Side-chain replacements in a minibinder against a SnoaL-like domain protein

A phenylalanine stood out in the otherwise largely polar and charged binding site of the target, a SnoaL-like domain protein from Caballeronia glebae. The binder was a 90-residue minibinder that met this site with three helices.

Target sequence: MNEQQIRESLDAHWRASASGDLDAEHDIYDDDVICDYPQSNERIRGRFNLQTLRSRHPGKPSGFEVRRMQGEGNLWITEYTITYEGRAAYTVSIMEFRDGKVVHETQYFSEAFEAPAWRSQWVERMP

Starting binder sequence: MSERSRRAIERALRQLAELAEDQPSEDLEDLARTYEQLGRKLERRIRRLRRSGGSGSGAREALRSRARFRRFVREALSLIRAVLRRRRSS

That residue, target Phe48, initially lay against binder Ile9, Arg68, Phe69 and Phe72. Around it, binder arginines paired with target Asp23, Asp27, Asp30, Asp31 and Asp32, while the binder's second helix rested on target Thr52 and Arg56. All structures and changes in binding came from computation, not experiment. Each design was made from, and compared with, the best one so far, called the parent sequence.

1. The replacement p.Ala8Ile enlarged a helix 1 residue that rested against target Asp31. The variant's predicted grip on the target was tighter than before. Ile8 reached both Asp31 and Asp32, and the added packing probably outweighed the loss of a salt bridge (binder Arg45 to target Asp23) and a hydrogen bond (binder Ser65 to target Asp27). This design became the parent sequence.

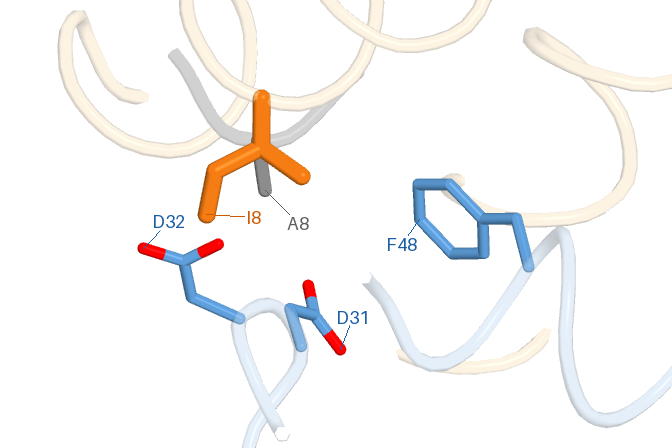
The p.Ala8Ile site, with the old side chain in gray, the new one in orange and target Asp31, Asp32 and Phe48 in blue. These views use one predicted model apiece and draw its polar contacts as dashes; the text goes by what most predictions agree on, which may be fewer bonds.

2. In p.Gln15Val, valine replaced a helix 1 glutamine that hydrogen-bonded to target Asn49. Modeling suggested that the binder lost much of its affinity. No reliable bound arrangement emerged, plausibly because valine has neither the reach nor the amide needed for that bond. Gln15 was kept.

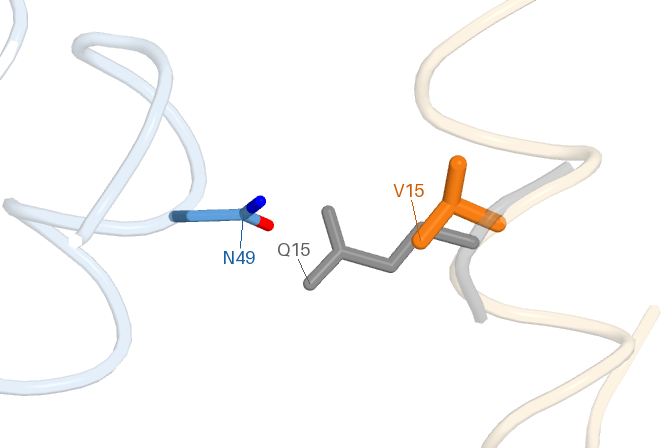
The p.Gln15Val variant overlaid on the parent pose, with target Asn49.

3. The replacement p.Leu38Ser shortened a helix 2 side chain lying against target Thr52 and Ser55. Computed affinity moved downward. Ser38 made no lasting contact with the target, suggesting that this patch needed leucine's nonpolar bulk. The parent sequence was retained.

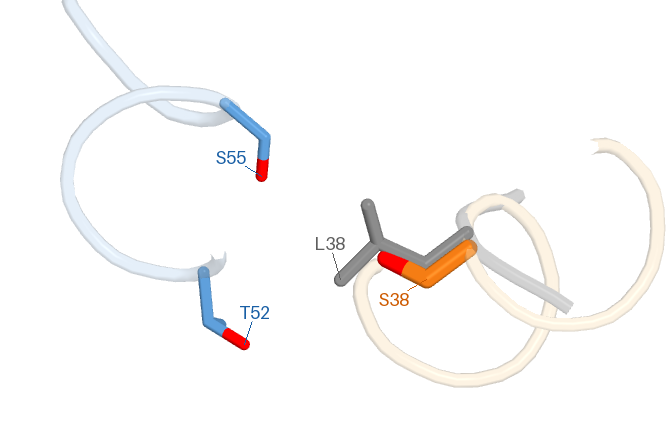
The p.Leu38Ser site beside target Thr52 and Ser55.

4. The design p.Gln15Pro/p.Leu42Lys/p.Ser65Asp altered all three helices. Gln15 had bonded to target Asn49, Leu42 had grazed target Asp23, and Ser65 had hydrogen-bonded to target Arg47. In this binder, the combination sharply reduced predicted binding and was dropped. Lys42 and Asp65 formed salt bridges with Asp23 and Arg47, respectively, but Asp65 also sat near the like charges of target Asp27 and Asp31. Pro15 lost contact, and binder Ile9 left target Phe48. Charge repulsion and proline's disruption of the helix may both have contributed.

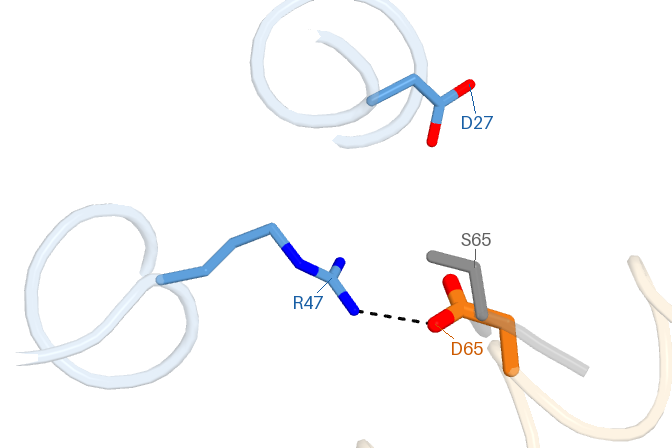
The p.Ser65Asp site with target Asp27 and Arg47.

5. In p.Arg11Asp/p.Gln15Tyr/p.Phe69His, the outgoing Arg11 had paired with target Asp32 and touched target Arg45, Gln15 had bonded to target Asn49, and Phe69 had covered target Phe48 and Gln51. The model indicated severely impaired binding, and the design was discarded. The binder could not be placed with confidence. An acid facing Asp32, a lost amide and poorer packing on Phe48 were all possible causes.

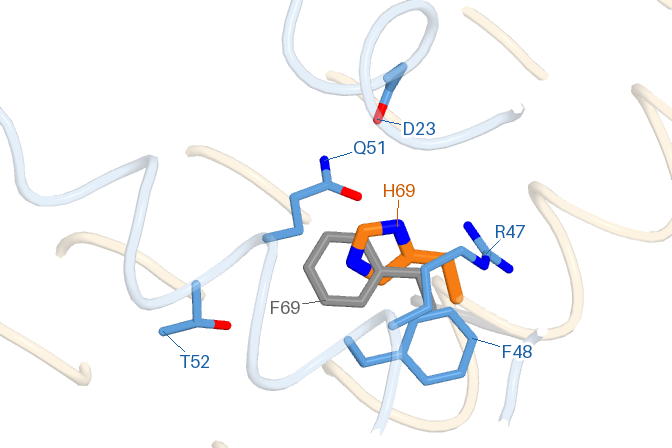
The p.Phe69His site among target Asp23, Arg47, Phe48, Gln51 and Thr52.

6. The design p.Asp30Ser/p.Tyr35Ile/p.Leu38Val changed helix 2, where binder Asp30 formed a salt bridge with target Arg56, Tyr35 leaned on target Thr52, and Leu38 met target Thr52 and Ser55. The modeled grip was far looser than before, with no dependable pose. The shorter, beta-branched isoleucine and valine may have covered Thr52 poorly and suited the helix less, although the effects were not separated. The parent sequence stood.

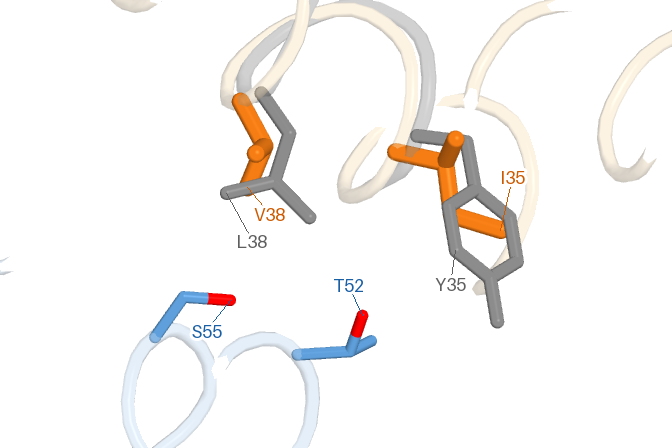
The p.Tyr35Ile and p.Leu38Val replacements overlaid on the parent pose, with target Thr52 and Ser55.

7. The replacements p.Arg4Ala/p.Tyr35Thr/p.Ser65Ala trimmed residues that contacted target Asp30, Thr52 and Arg47, respectively. Modeling suggested a large loss of affinity, and none was kept. The complex was left poorly defined, perhaps because a charge, an aromatic ring and a hydrogen-bonding hydroxyl had been removed together.

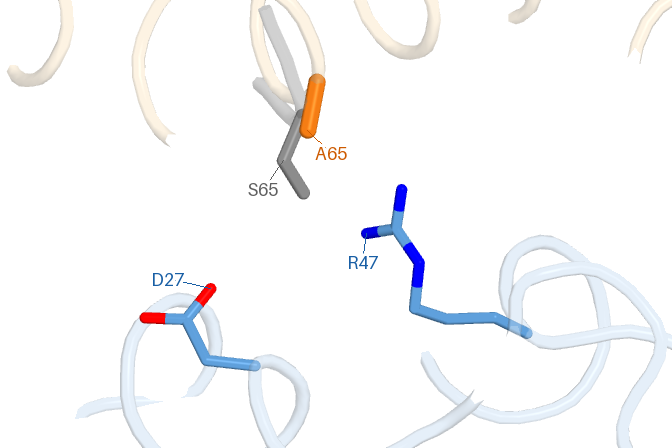
The p.Ser65Ala replacement overlaid on the parent pose, with target Asp27 and Arg47.

8. The single replacement p.Tyr35His exchanged the ring that lay on target Thr52. Predicted affinity moved steeply downward. His35 only brushed Thr52, suggesting that a smaller, more polar ring could not reproduce tyrosine's fit. Tyr35 was retained.

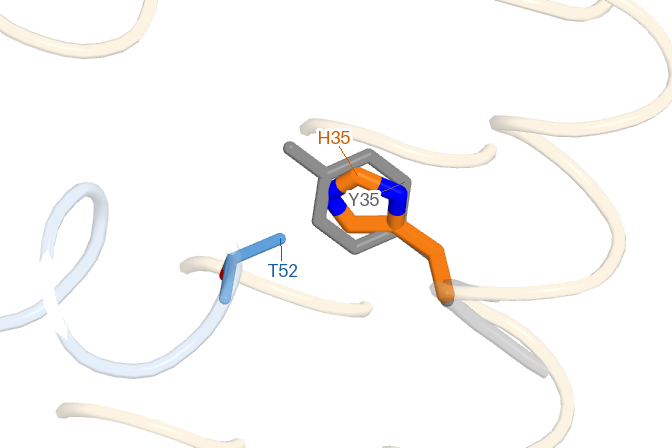
The p.Tyr35His site beside target Thr52.

9. In p.Leu38Thr/p.Leu42Gly/p.Ser65Tyr, the original residues had lain against target Thr52 and Ser55, skimmed target Asp23, and bonded to target Arg47, respectively. The combination greatly reduced computed binding and was rejected. Thr38 hydrogen-bonded to Ser55, Gly42 had no stable partner, and Tyr65 pressed against target Arg47 and Phe48 while bonding to Gln51. These contacts apparently did not repay the lost Thr52 packing and Arg47 hydrogen bonding, and glycine may also have loosened helix 2.

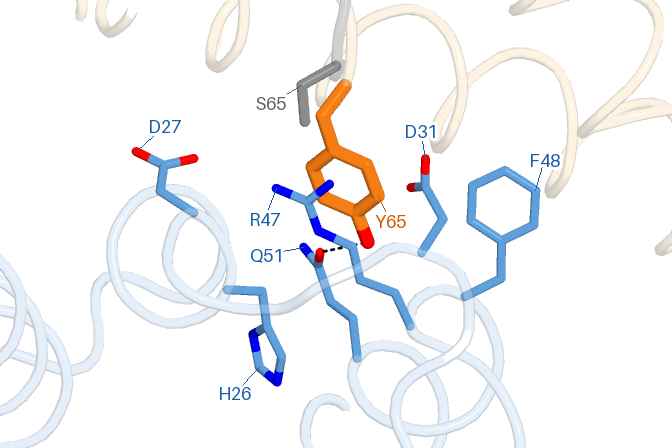
The p.Ser65Tyr site with target His26, Asp27, Asp31, Arg47, Phe48 and Gln51.

10. The design p.Ile9Val/p.Asp30Tyr/p.Leu42His changed the binder's packing on target Phe48, its salt bridge to target Arg56 and its light contact with target Asp23. The model returned strongly impaired binding, so the parent sequence remained. Val9 still met Phe48, Tyr30 lay against and hydrogen-bonded to Arg56, and His42 bonded to Asp23. Binder Arg4 and Ile8 lost contact with target Asp30 and Asp32, hinting that helix 1 had shifted, but the contacts did not clearly explain so large a decline.

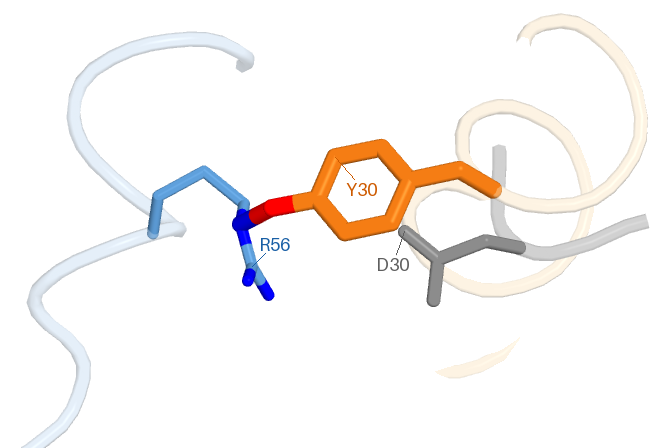
The binder's p.Asp30Tyr site beside target Arg56.

11. In p.Glu10Asp/p.Asp30Ser/p.Lys41Thr, only binder Asp30 had a steady partner, target Arg56. The variant's predicted grip was tighter than before. Ser30 engaged Arg56 through a backbone hydrogen bond, while Asp10 and Thr41 stayed off the target. Binder Arg45 and Arg66 gained salt bridges to target Asp23, and binder Arg11 moved clear of the like-charged target Arg45, although Leu38 no longer touched target Ser55. Better charge pairing may explain the gain, but no single replacement could be credited. All three joined Ile8 in the parent sequence.

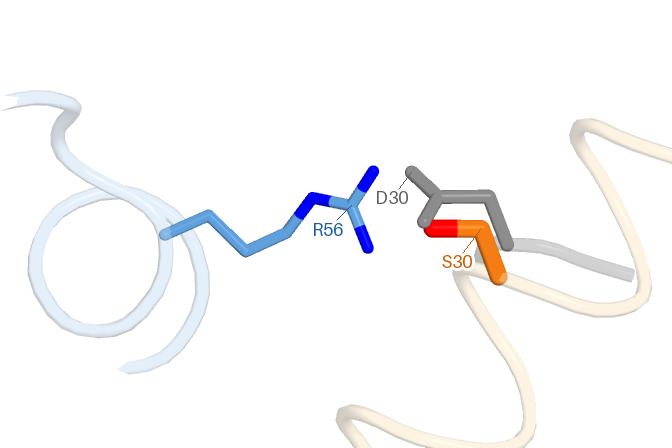
The binder's p.Asp30Ser site beside target Arg56.

12. The design p.Tyr35Phe/p.Glu61Asp/p.Ser65Tyr replaced the ring on target Thr52, a helix 3 glutamate without a regular partner, and the serine bonded to target Arg47. Modeling suggested that the binder lost a great deal of affinity, and the design was set aside. Phe35 still lay on Thr52 and Asp61 remained unengaged. Tyr65 contacted target Arg47, Phe48 and Gln51 but made no hydrogen bond to Arg47, one possible source of the loss.

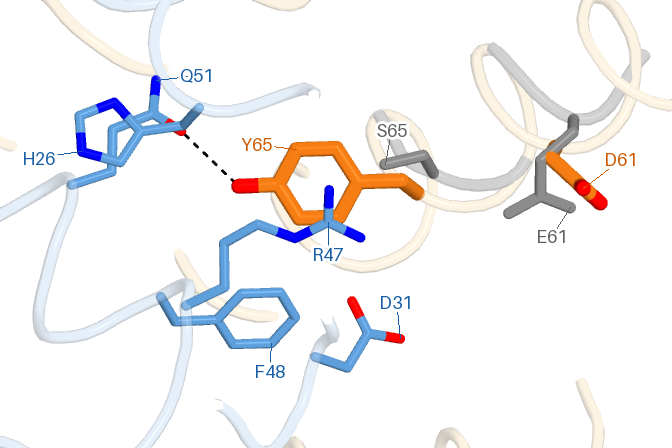
The p.Ser65Tyr and p.Glu61Asp sites with target His26, Asp31, Arg47, Phe48 and Gln51.

13. The replacement p.Ser65Tyr was then made alone, at the serine that hydrogen-bonded to target Arg47. Computed affinity fell sharply. Tyr65 merely rested against Arg47, and this replacement was sufficient for a large loss. Together with the aspartate and alanine designs, the result suggested a preference for a small, neutral hydrogen-bonding residue here. Ser65 was kept.

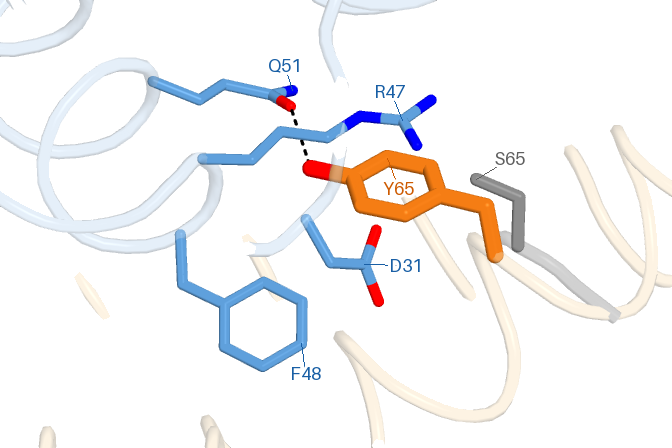
The p.Ser65Tyr site with target Asp31, Arg47, Phe48 and Gln51.

14. The replacement p.Glu18Arg reversed the charge of a helix 1 residue that had no persistent target contact. In this binder, it reduced predicted binding and was not adopted. Arg18 also stayed off the target, but binder Ser30 and Leu31 lost their contacts with target Arg56, and binder Arg45 lost its packing against target Asp23. The effect appeared indirect, and its cause was unclear.

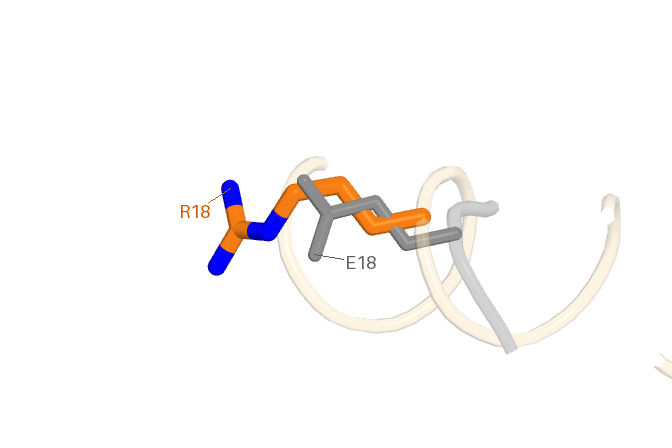
The p.Glu18Arg site, with no target residue near enough to draw.

15. On its own, p.Glu61Asp shortened a helix 3 acid that did not regularly touch the target. The model indicated essentially unaltered binding. Asp61 likewise found no partner, so it had probably contributed little to the loss in design 12. The parent sequence kept Glu61.

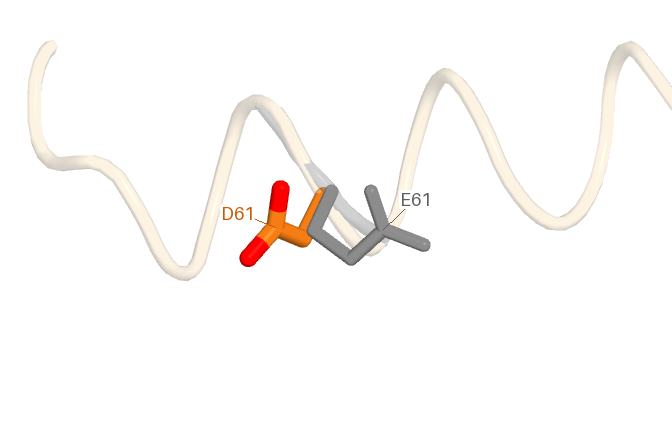
The p.Glu61Asp site, with no target residue near enough to draw.

16. In p.Tyr35Phe/p.Ala62Lys/p.Phe69Met, Tyr35 had contacted target Thr52, Ala62 had no steady partner, and Phe69 had sat against target Phe48 and Gln51. The expected grip was much looser than before, and no trustworthy pose was found. Losing the aromatic ring beside Phe48 was a plausible cause, though the other replacements could not be excluded. None was carried forward.

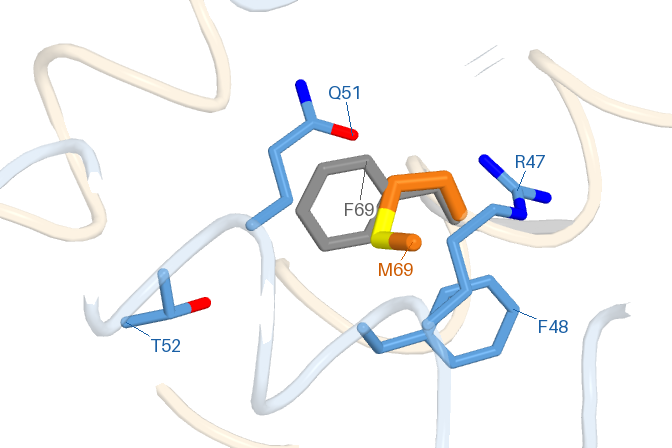
The p.Phe69Met replacement overlaid on the parent pose, with target Arg47, Phe48, Gln51 and Thr52.

17. The replacement p.Arg45Leu removed a binder arginine in helix 2 that lay against target Asp23 and formed a salt bridge with it. Predicted affinity moved far downward, and the binder's placement became uncertain. A shorter, uncharged side chain probably suited this acidic patch poorly. The arginine was retained.

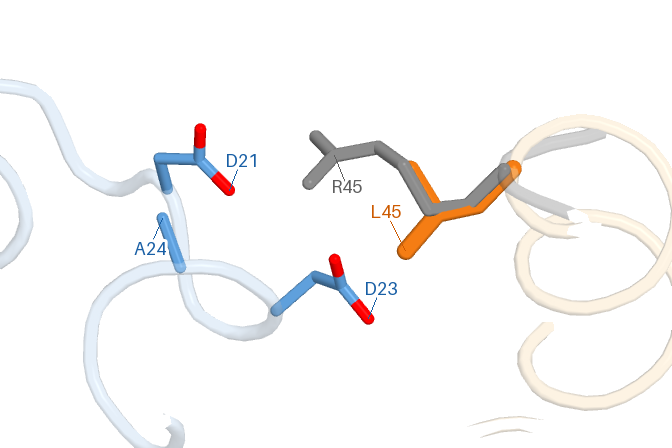
The binder's p.Arg45Leu replacement overlaid on the parent pose, with target Asp21, Asp23 and Ala24.

18. In p.Tyr35Arg, a flexible, charged side chain replaced the ring resting on target Thr52. This greatly reduced modeled binding and left no convincing bound arrangement. As with histidine, the likely reason was the loss of tyrosine's broad packing surface. The parent sequence was unchanged.

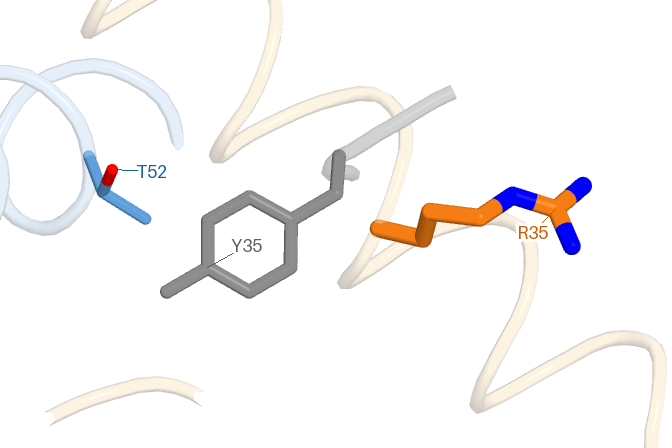
The p.Tyr35Arg variant overlaid on the parent pose, with target Thr52.

The best design overall was design 11, which carried p.Ala8Ile/p.Glu10Asp/p.Asp30Ser/p.Lys41Thr. It was predicted to bind far better than the starting binder, and its interface was modeled with confidence.

Final binder sequence: MSERSRRIIDRALRQLAELAEDQPSEDLESLARTYEQLGRTLERRIRRLRRSGGSGSGAREALRSRARFRRFVREALSLIRAVLRRRRSS

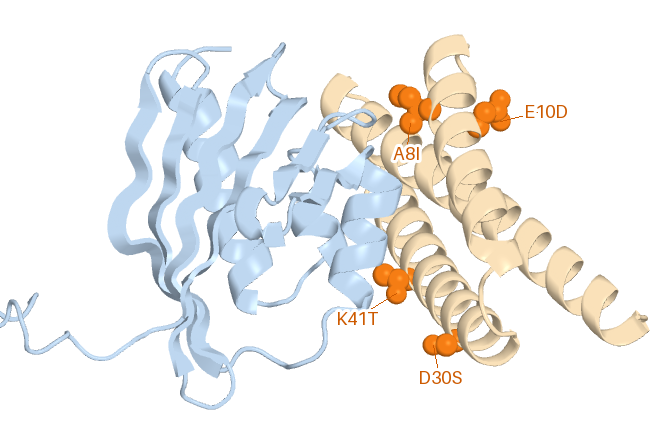
The whole final complex, with the target in pale blue, the binder in pale orange and the side chains that differ from the start as orange spheres.

The predictions favored a binder that surrounded target Phe48 with nonpolar side chains (Ile9, Phe69 and Phe72) and met the target's aspartates with arginines (Arg4, Arg11, Arg45, Arg66 and Arg68). Of these binder residues, only Arg45 was tested alone. Other single replacements supported tyrosine at position 35 and leucine at 38 against target Thr52, glutamine at 15 for target Asn49, a small serine at 65 for target Arg47, and isoleucine over alanine at 8 beside target Asp31 and Asp32. Binder Ser30, Leu31 and Thr34 held target Arg56 without a salt bridge.

The predictions disfavored smaller or charged residues over Thr52, nonpolar replacements for binder Gln15 or Arg45, a bulky ring at position 65, and arginine at position 18. Designs that made new contacts while giving up the established ones with target Arg47, Asn49 or Thr52 were all predicted to bind less well.